# Designing a minibinder for a DUF3888 protein

The target is a DUF3888 domain-containing protein from Paenibacillus, possibly just one domain of it.

Target sequence: MKKLVKYSLPIAFLVLASVTQALPTHAEPKENTVYKTTYATTENIFLDTIHPELNKFVLNKYGSLVPWADSNIVEIKRLVSPTKFTYQVKIIFKVFGEGGKDWGIDQITLNYDSHYHNKELKDPSLKPEIELVEYQHVIPIPK

The starting binder has 92 residues: MLGKLKLKEIYPLAPTVVLRVYDFEDEDGNKYHLLVLFKNGEAKASAIKELPDGKYIQGDAVVPYSDDESAEEVVERAYEAAMRDLEERERQ

A model of the two together, with the target as the first chain:
């Protein structure tokens, strides 16, 4: 049984499952403890940060929970007006069909507004605004 | 040991970002798809093997590339790396 296809979303968790932490014990100063380290990028951090919104967009597009993985930023454009800066971000990712049997590539275009130019001084709890612009099937899952 | 990679489609996603899709078979007739995303000097490859029950197993790799290499040269390296990962996962 090939669990990898069935649990494509958990692929993003593979790094976490391979790390073991022994907090109760005293860490030896020069112990050459080999952790499994994977370097990451600002792209990774950003995509992780907006993952809940991406999940909503996928759910809304398909009407059900569809596994998806391997997101990548394709393009970022900066939209500027006298009172607002918005980043338009284009993201591609893999999607998987029922039972993990099919695959496709979808693309999301979204607007991200951090409120950098608006209200940071007035409301420190103000969250970024994320707006879906377009959802496209680049390679549709076969029917 | 491998059948030839057949270029299926090139998707120019942005001025500097391209997705290439290939199909291929091995000597035993197993069918595969290879997706190679060219972005920021790296080729991110996924090798996807079709299984008899209609499911898939996937191997992944990232290889750097330079202006001196043709796309085909990069795809070959990315293919080999992704297939090694796929074969390792298949043995688990």
């Amino acid at each position: 049984m090939k669990k990898l296809v069935k649990y494509s979303l958990p692929i993003a968790f593979l790094v976490l499952a391979s790390v073991t932490q022994a907090l109760p014990t005293h860490a030896e100063p020069k112990e050459n403890t080999v952790y499994k380290t994977t370097y990451a990028t600002t792209e990774n951090i950003f995509l992780d940060t907006i993952h809940p919104e991406l999940n909503k967009f996928v759910l809304n597009k398909y009407g059900s929970l569809v596994p998806w993985a391997d997101s990548n930023i394709v393009e970022i454009k900066r939209l500027v007006s006298p009172t607002k800066f918005t980043y338009q971000v284009k993201i591609i990712f893999k999607v998987f069909g029922e039972g993990g049997k099919d695959w496709g590539i979808d693309q999301i275009t979204l607007n991200y507004d951090s409120h950098y130019h608006n209200k940071e001084l007035k409301d420190p709890s103000l969250k970024p605004e994320i707006e879906l612009v377009e959802y496209q099937h680049v390679i549709p899952i076969p029917k | 040991m491998l059948g030839k990679l057949k270029l299926k489609e090139i998707y120019p996603l942005a001025p500097t970002v391209v997705l290439r899709v290939y199909d291929f078979e091995d000597e035993d007739g197993n069918k595969y798809h290879l997706l190679v995303l060219f972005k920021n000097g790296e080729a991110k490859a996924s090798a996807i093997k079709e299984l008899p029950d209609g499911k898939y197993i996937q191997g992944d790799a990232v290889v750097p590339y330079s202006d001196d290499e043709s796309a085909e040269e990069v795809v070959e390296r990315a293919y080999e790396a992704a297939m090694r990962d796929l074969e390792e996962r298949e043995r688990q």

The site consists mostly of β-strands. Here the target offers nonpolar side chains (Val74, Ile92, Phe96, Trp103, Ile105, Val138, Ile139) and polar or charged ones (Asn72, Glu75, Lys94, Lys101), along with Asp70 in a loop and Glu43 in a helix.

Each effect described rests on how the interface fares in a predicted structure, so structures and outcomes alike are computed, not measured. Every replacement is made in the binder, and every mutant is compared with the template, the best design so far.

## Ala14→Ser/Leu35→Phe

Q: The binder's Ala14, on strand 1, lies against target Glu75, and its Leu35, on strand 3, against Trp103 and Ile105. What do an added hydroxyl and a ring do?

A: The calculation disfavors the pair. Ser14 adds a hydrogen bond to the backbone of target Val74 and Phe35 also reaches Lys94, but the binder shifts. The ring may fit poorly, though either replacement could be responsible.

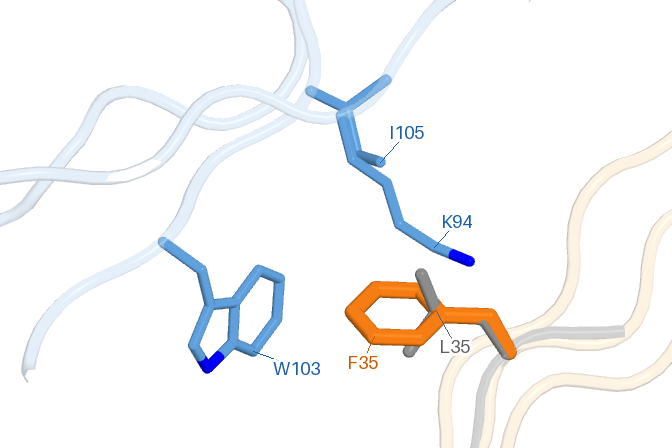
Leu35→Phe by target Lys94, Trp103 and Ile105, with the old side chain gray, the new one orange and target residues blue. Here and below, any dashes link polar atoms that lie close in one sampled model; the description keeps to bonds found in a majority of the models.

## Ser46→Asn

Q: Ser46, on binder strand 4, hydrogen-bonds to target Lys94. Can an amide do that job?

A: The predicted effect is neutral. Asn46 keeps the bond, while binder Gln58 switches from target Asp70 to Lys94. Either small polar side chain apparently suits the lysine.

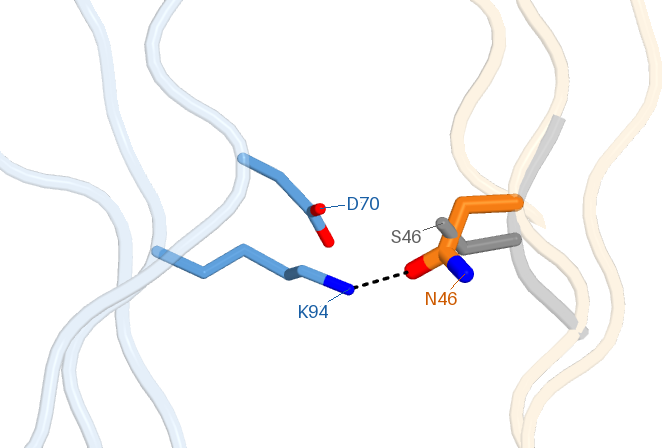
Ser46→Asn with target Asp70 and Lys94.

## Leu13→Ala

Q: Leu13, on binder strand 1, rests on target Val74 and Ile92, and makes a backbone hydrogen bond to Lys90. What if it is trimmed?

A: This mutant is a poorer predicted binder. Ala13 keeps Val74 and the backbone bond but loses Ile92. The pose shifts, and binder Tyr11 leaves target Ile139 for Ile92 and Gln107. Leucine's bulk probably helps seat the strand on this nonpolar patch.

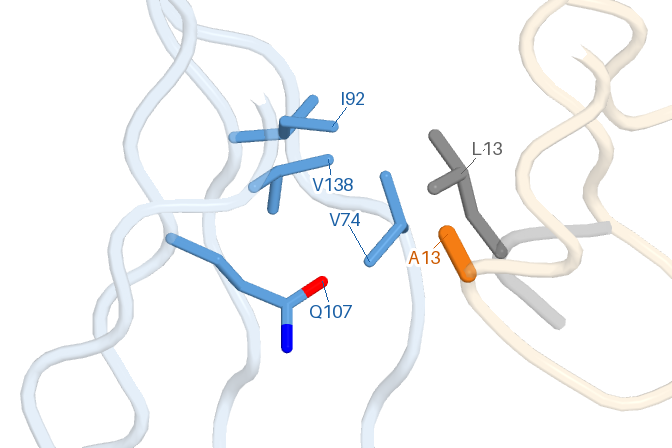
Leu13→Ala with target Val74, Ile92, Gln107 and Val138.

## Val17→Trp/Arg89→Gln

Q: Val17, on binder strand 2, touches target Val74, while Arg89, in the binder's helix, has no steady contact. How do tryptophan and glutamine fare?

A: The predicted effect is strongly negative, and the binder can no longer be placed reliably. Tryptophan may be too large beside Val74, but Gln89 could contribute.

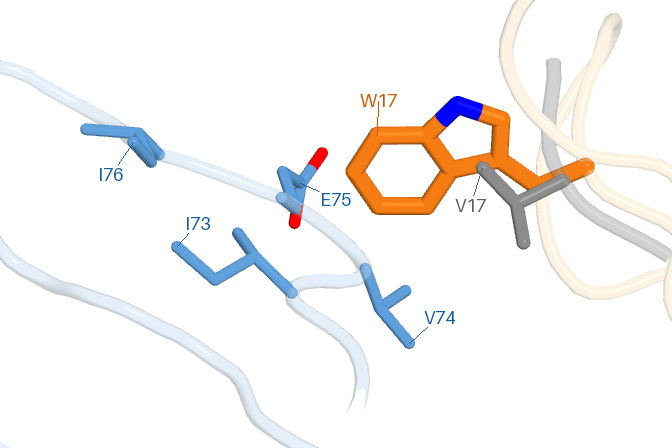
Val17→Trp, laid onto the template's pose, near target Ile73, Val74 and Glu75.

## Gln58→His

Q: Gln58, on binder strand 5, hydrogen-bonds to target Asp70. What does histidine change?

A: The calculation is indifferent. His58 leans on target Phe96 instead, and binder Asp60 gains a salt bridge with Lys94. The new contacts may simply balance the lost one, and the template stays.

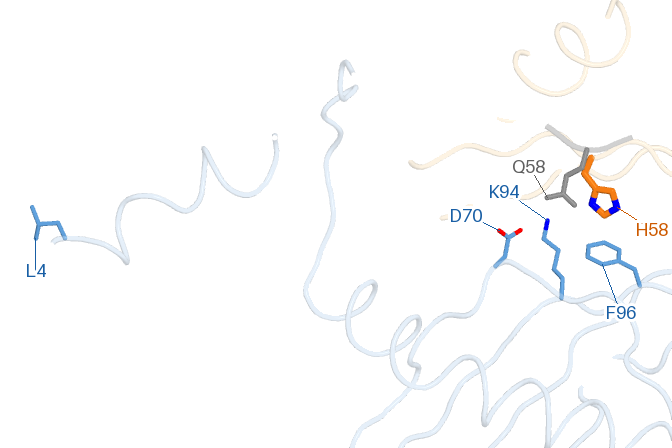
Gln58→His with target Asp70, Lys94 and Phe96.

## Leu13→Asp/Leu37→Gln

Q: Binder Leu13 covers target Val74 and Ile92, and Leu37, on strand 3, lies against Asn72. What if both become polar?

A: The mutant is heavily disfavored by the calculation, with no dependable binding position. Burying a carboxylate against nonpolar side chains is a likely cost, although Gln37's share is unknown.

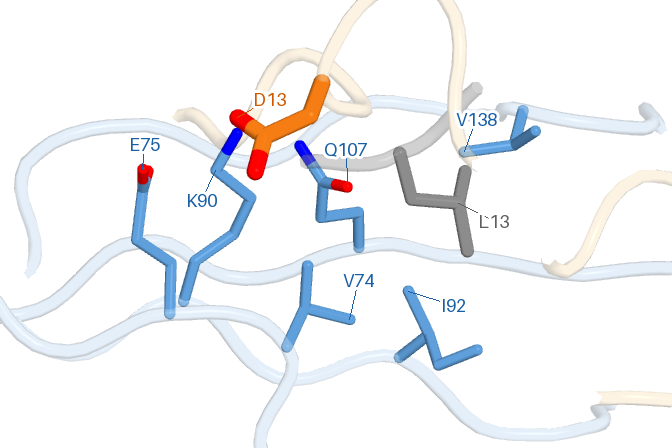
Leu13→Asp, laid onto the template's pose, near target Val74, Lys90 and Ile92.

## Leu35→Phe/Tyr56→Phe

Q: Binder Leu35 meets target Trp103 and Ile105, and Tyr56, on strand 5, meets Val5. What about phenylalanine at both?

A: The predicted effect is negative. Phe35 again reaches target Lys94, Phe56 sits against Phe96, and binder Lys44 gains a salt bridge with Glu43. Both mutants carrying Phe35 lose ground, which casts suspicion on it without isolating it.

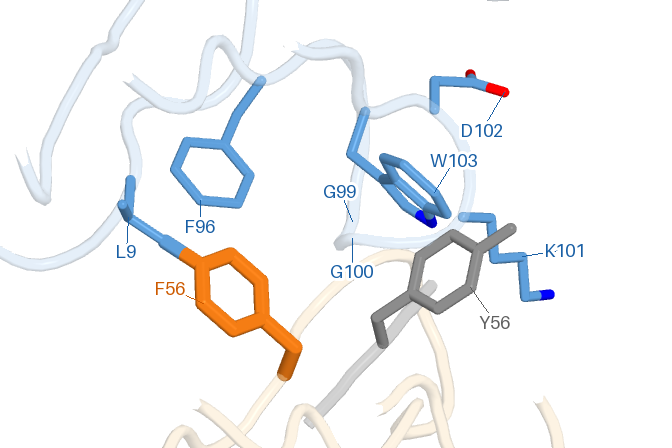
Tyr56→Phe with target Phe96 and the stretch from Gly99 to Trp103.

## Leu13→Gln/Leu51→Val

Q: Binder Leu13 lies on target Val74 and Ile92, and Leu51, on strand 4, makes no lasting contact. How do an uncharged amide and a valine compare?

A: The result is a far poorer predicted binder, whose placement is uncertain. Val51 cannot be cleared of blame, but the alanine, aspartate and glutamine mutants together suggest that position 13 needs nonpolar bulk.

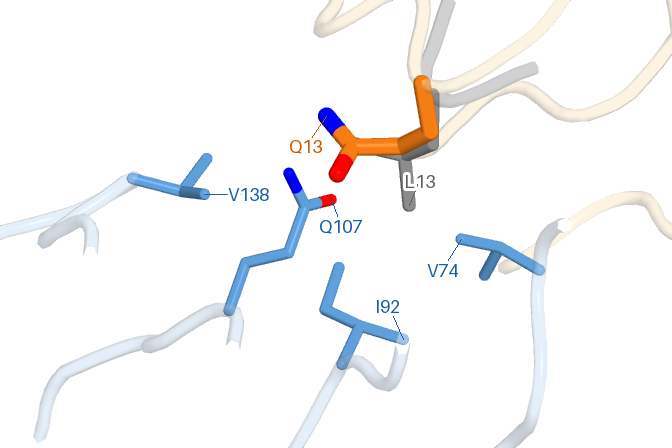
Leu13→Gln with target Val74, Ile92, Gln107 and Val138.

## Leu19→Glu

Q: Leu19, on binder strand 2, only grazes target Ile105. What does a charge do here?

A: The calculation strongly disfavors it. Glu19 contacts Ile105, and binder Leu35 now reaches target Lys94. Contact alone is no benefit: the carboxylate probably gives up water for nonpolar surroundings that offer little in return.

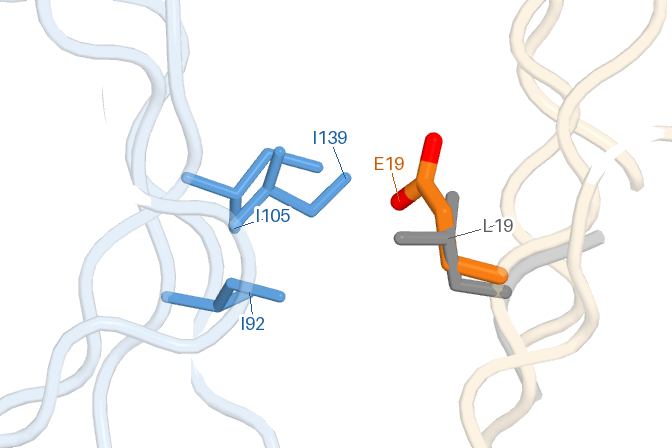
Leu19→Glu with target Ile92, Ile105 and Ile139.

## Gly54→Ala

Q: Gly54, on binder strand 5, just brushes target Lys101. Does a methyl group matter?

A: Predicted binding is about the same. Ala54 is only in faint contact with target Gly100, so the methyl seems to have little to engage.

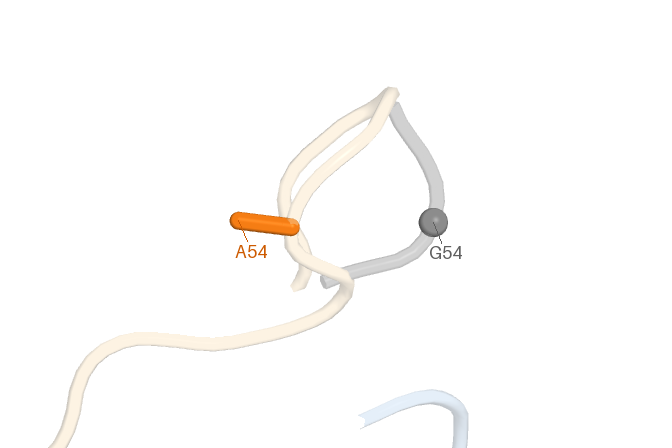
Gly54→Ala, with the old binder laid onto the new pose and no target residue close enough to draw.

## Arg89→Trp

Q: Arg89, in the binder's helix, has no regular partner on the target. What happens with tryptophan?

A: The predicted effect is negative. Trp89 finds no steady partner either, yet the pose shifts. The contacts do not explain this result.

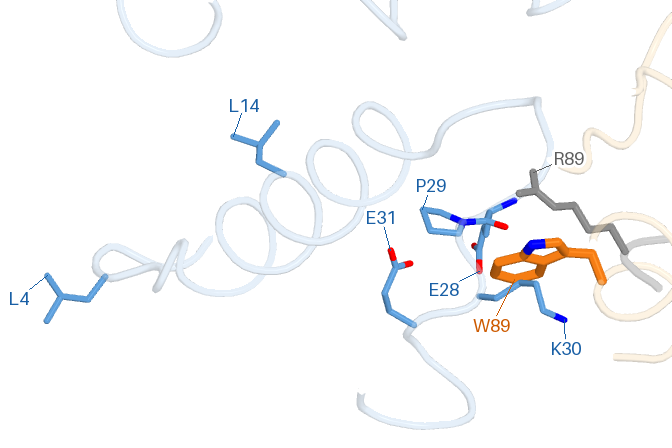
Arg89→Trp with target Leu4, Leu14 and Glu28 to Glu31.

## Leu19→His/Leu37→Phe

Q: Binder Leu19 skims target Ile105, and Leu37 rests against Asn72. What do rings at both positions bring?

A: This is a much poorer predicted binder, with no trustworthy docked arrangement. Polar histidine may suit position 19 badly, or phenylalanine may crowd Asn72. The two cannot be separated.

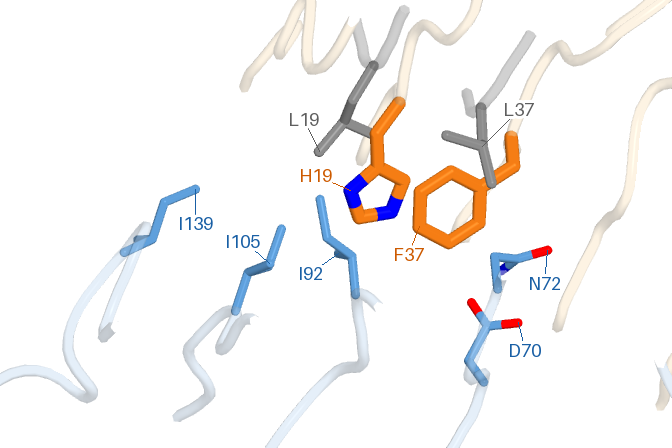
Leu19→His/Leu37→Phe with target Asn72, Ile92 and Ile105.

## Leu35→Val/Asp53→Leu

Q: Binder Leu35 spans target Trp103 and Ile105, while Asp53, in a loop, lightly touches Lys101. How do valine and leucine fare?

A: The calculation sees little difference. Val35 keeps Trp103 but loses Ile105, and Leu53 has no steady contact. Unless the replacements offset each other, a smaller aliphatic residue seems adequate at 35.

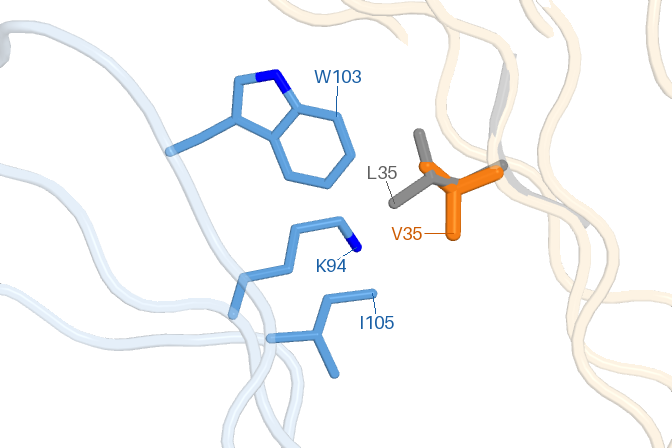
Leu35→Val with target Lys94, Trp103 and Ile105.

## Leu19→Ala

Q: Binder Leu19 makes only marginal contact with target Ile105. What if it shrinks but stays nonpolar?

A: The predicted effect is sharply negative, and the binder's position becomes uncertain. Charge therefore cannot be the only problem at 19. Leucine may fill space at the interface or support the binder's own sheet, roles that so light a contact does not reveal.

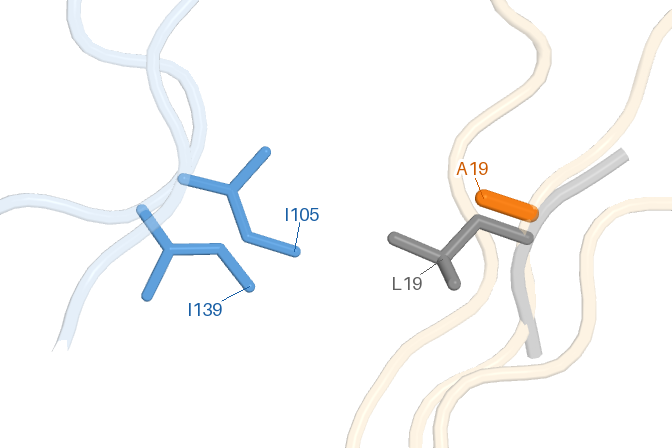
Leu19→Ala with target Ile105 and Ile139.

## Tyr56→His/Asp60→Asn

Q: On binder strand 5, Tyr56 lies against target Val5, and Asp60 sits near the like charge of Asp70. What follows from histidine and asparagine?

A: The pair is favored by the calculation and becomes the template. His56 hydrogen-bonds to the backbone of target Gly100, and Asn60 has no steady contact. The new bond, relief of charge repulsion, or both could account for the gain.

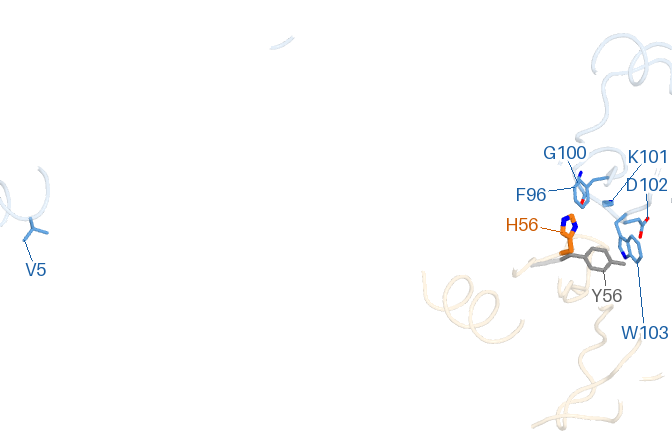
Tyr56→His with target Val5, Phe96 and Gly100 to Trp103.

## Leu19→Tyr/Lys39→Ile

Q: In this template, binder Leu19 sits against target Ile105. Lys39, on strand 3, forms a salt bridge with Glu43 and a hydrogen bond to the Ile73 backbone. What do tyrosine and isoleucine offer?

A: They give a poorer predicted binder. Tyr19 reaches target Ile92 as well as Ile105, but Ile39 only brushes Ile73 and Val74, and binder Ala14 loses Glu75. Losing the lysine's polar bonds is a plausible cause, though tyrosine may also be a poor stand-in for leucine.

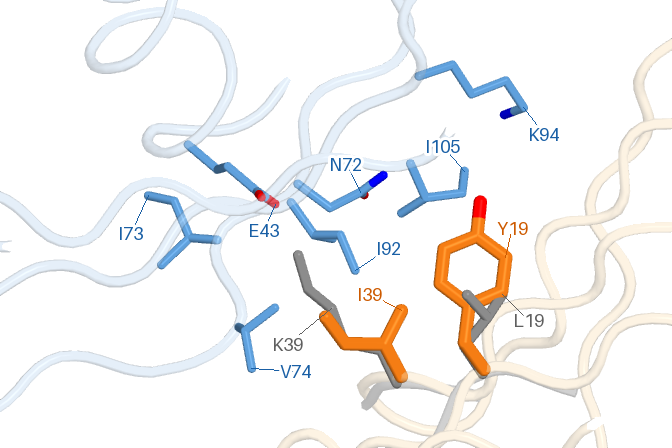
Leu19→Tyr/Lys39→Ile with target Glu43, Ile73, Ile92 and Ile105.

## Ser46→Leu

Q: Binder Ser46 hydrogen-bonds to target Lys94. How does leucine do in its place?

A: It is strongly disfavored by the calculation. Leu46 touches Lys94 but cannot hydrogen-bond to it. Binder Gln58 loses target Asp70 and Lys94, and Leu19 loses Ile105, although His56 gains a bond to the Lys101 backbone. Since asparagine is tolerated at 46, the lysine probably needs a polar partner here.

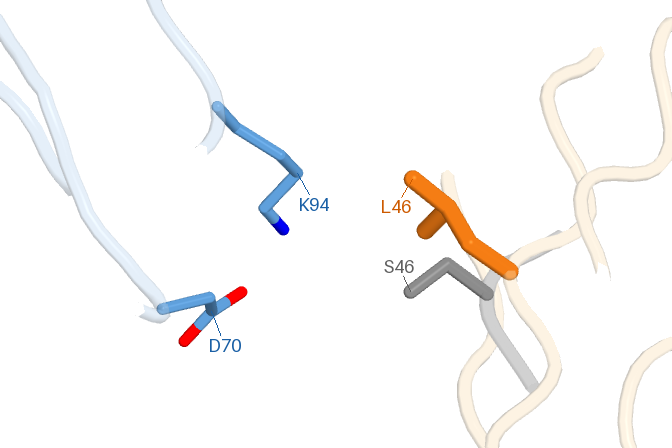
Ser46→Leu with target Asp70 and Lys94.

## Lys55→Tyr

Q: Lys55, on binder strand 5, hovers at the edge of target Gly99, Gly100 and Lys101. What does tyrosine do?

A: The predicted effect is positive, and this mutant becomes the template. Tyr55 lies against Lys101. Binder Asp53 gains a backbone hydrogen bond to Lys101, and His56 bonds to the backbone of target Asp102. Binder Gln58 trades its bond to Asp70 for one to Lys94, and Leu19 slips off Ile105. The ring likely suits Lys101's hydrocarbon stem better than another positive charge does, helping the strand settle.

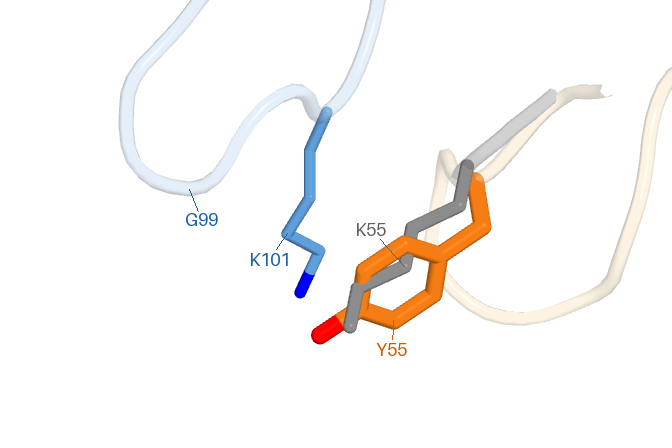
Lys55→Tyr with target Gly99 and Lys101, the old binder laid onto the new pose.

## The resulting design

The best design carries Lys55→Tyr/Tyr56→His/Asp60→Asn, all on strand 5. It is a far better predicted binder than the start, and its interface is modelled with confidence.

Final sequence: MLGKLKLKEIYPLAPTVVLRVYDFEDEDGNKYHLLVLFKNGEAKASAIKELPDGYHIQGNAVVPYSDDESAEEVVERAYEAAMRDLEERERQ

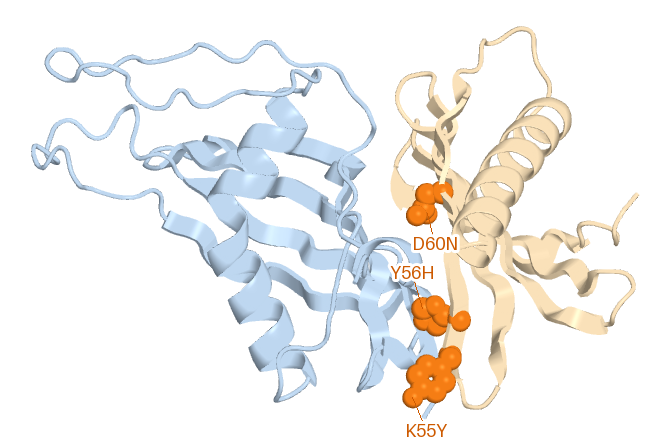
The whole final complex, with the target pale blue, the binder pale orange and the side chains that differ from the start as orange spheres.

## What this target wants from a binder

On the nonpolar part of the site, the predictions favor medium-sized aliphatic side chains: binder Leu13 over target Val74 and Ile92, Val17 beside Val74, and leucine, or perhaps valine, at 35 against Trp103. They also favor keeping binder Leu19, slight as its contact is. Binder Tyr11 on target Val138 and Ile139, and His33 and Ile48 on Trp103, extend this surface but are untested.

At the charged residues, the predictions favor polar partners: serine or asparagine at binder position 46 for target Lys94, and probably Lys39 for target Glu43 and the Ile73 backbone. In the final model, binder Gln58 and Asn60 also hydrogen-bond to Lys94.

The predicted gains come from strand 5. Binder Tyr55 rests on target Lys101, and His56 lies against Phe96 while bonding to the backbone of Gly100 and Asp102. His56 enters together with neutral Asn60, so the two share the credit.

The predictions argue against shrinking binder position 13 or 19 to alanine, making either polar, or putting leucine at 46. Large rings at 17, 35 and 37 are suspect, though tried only alongside other replacements, and tryptophan at 89 is disfavored even without a steady target contact.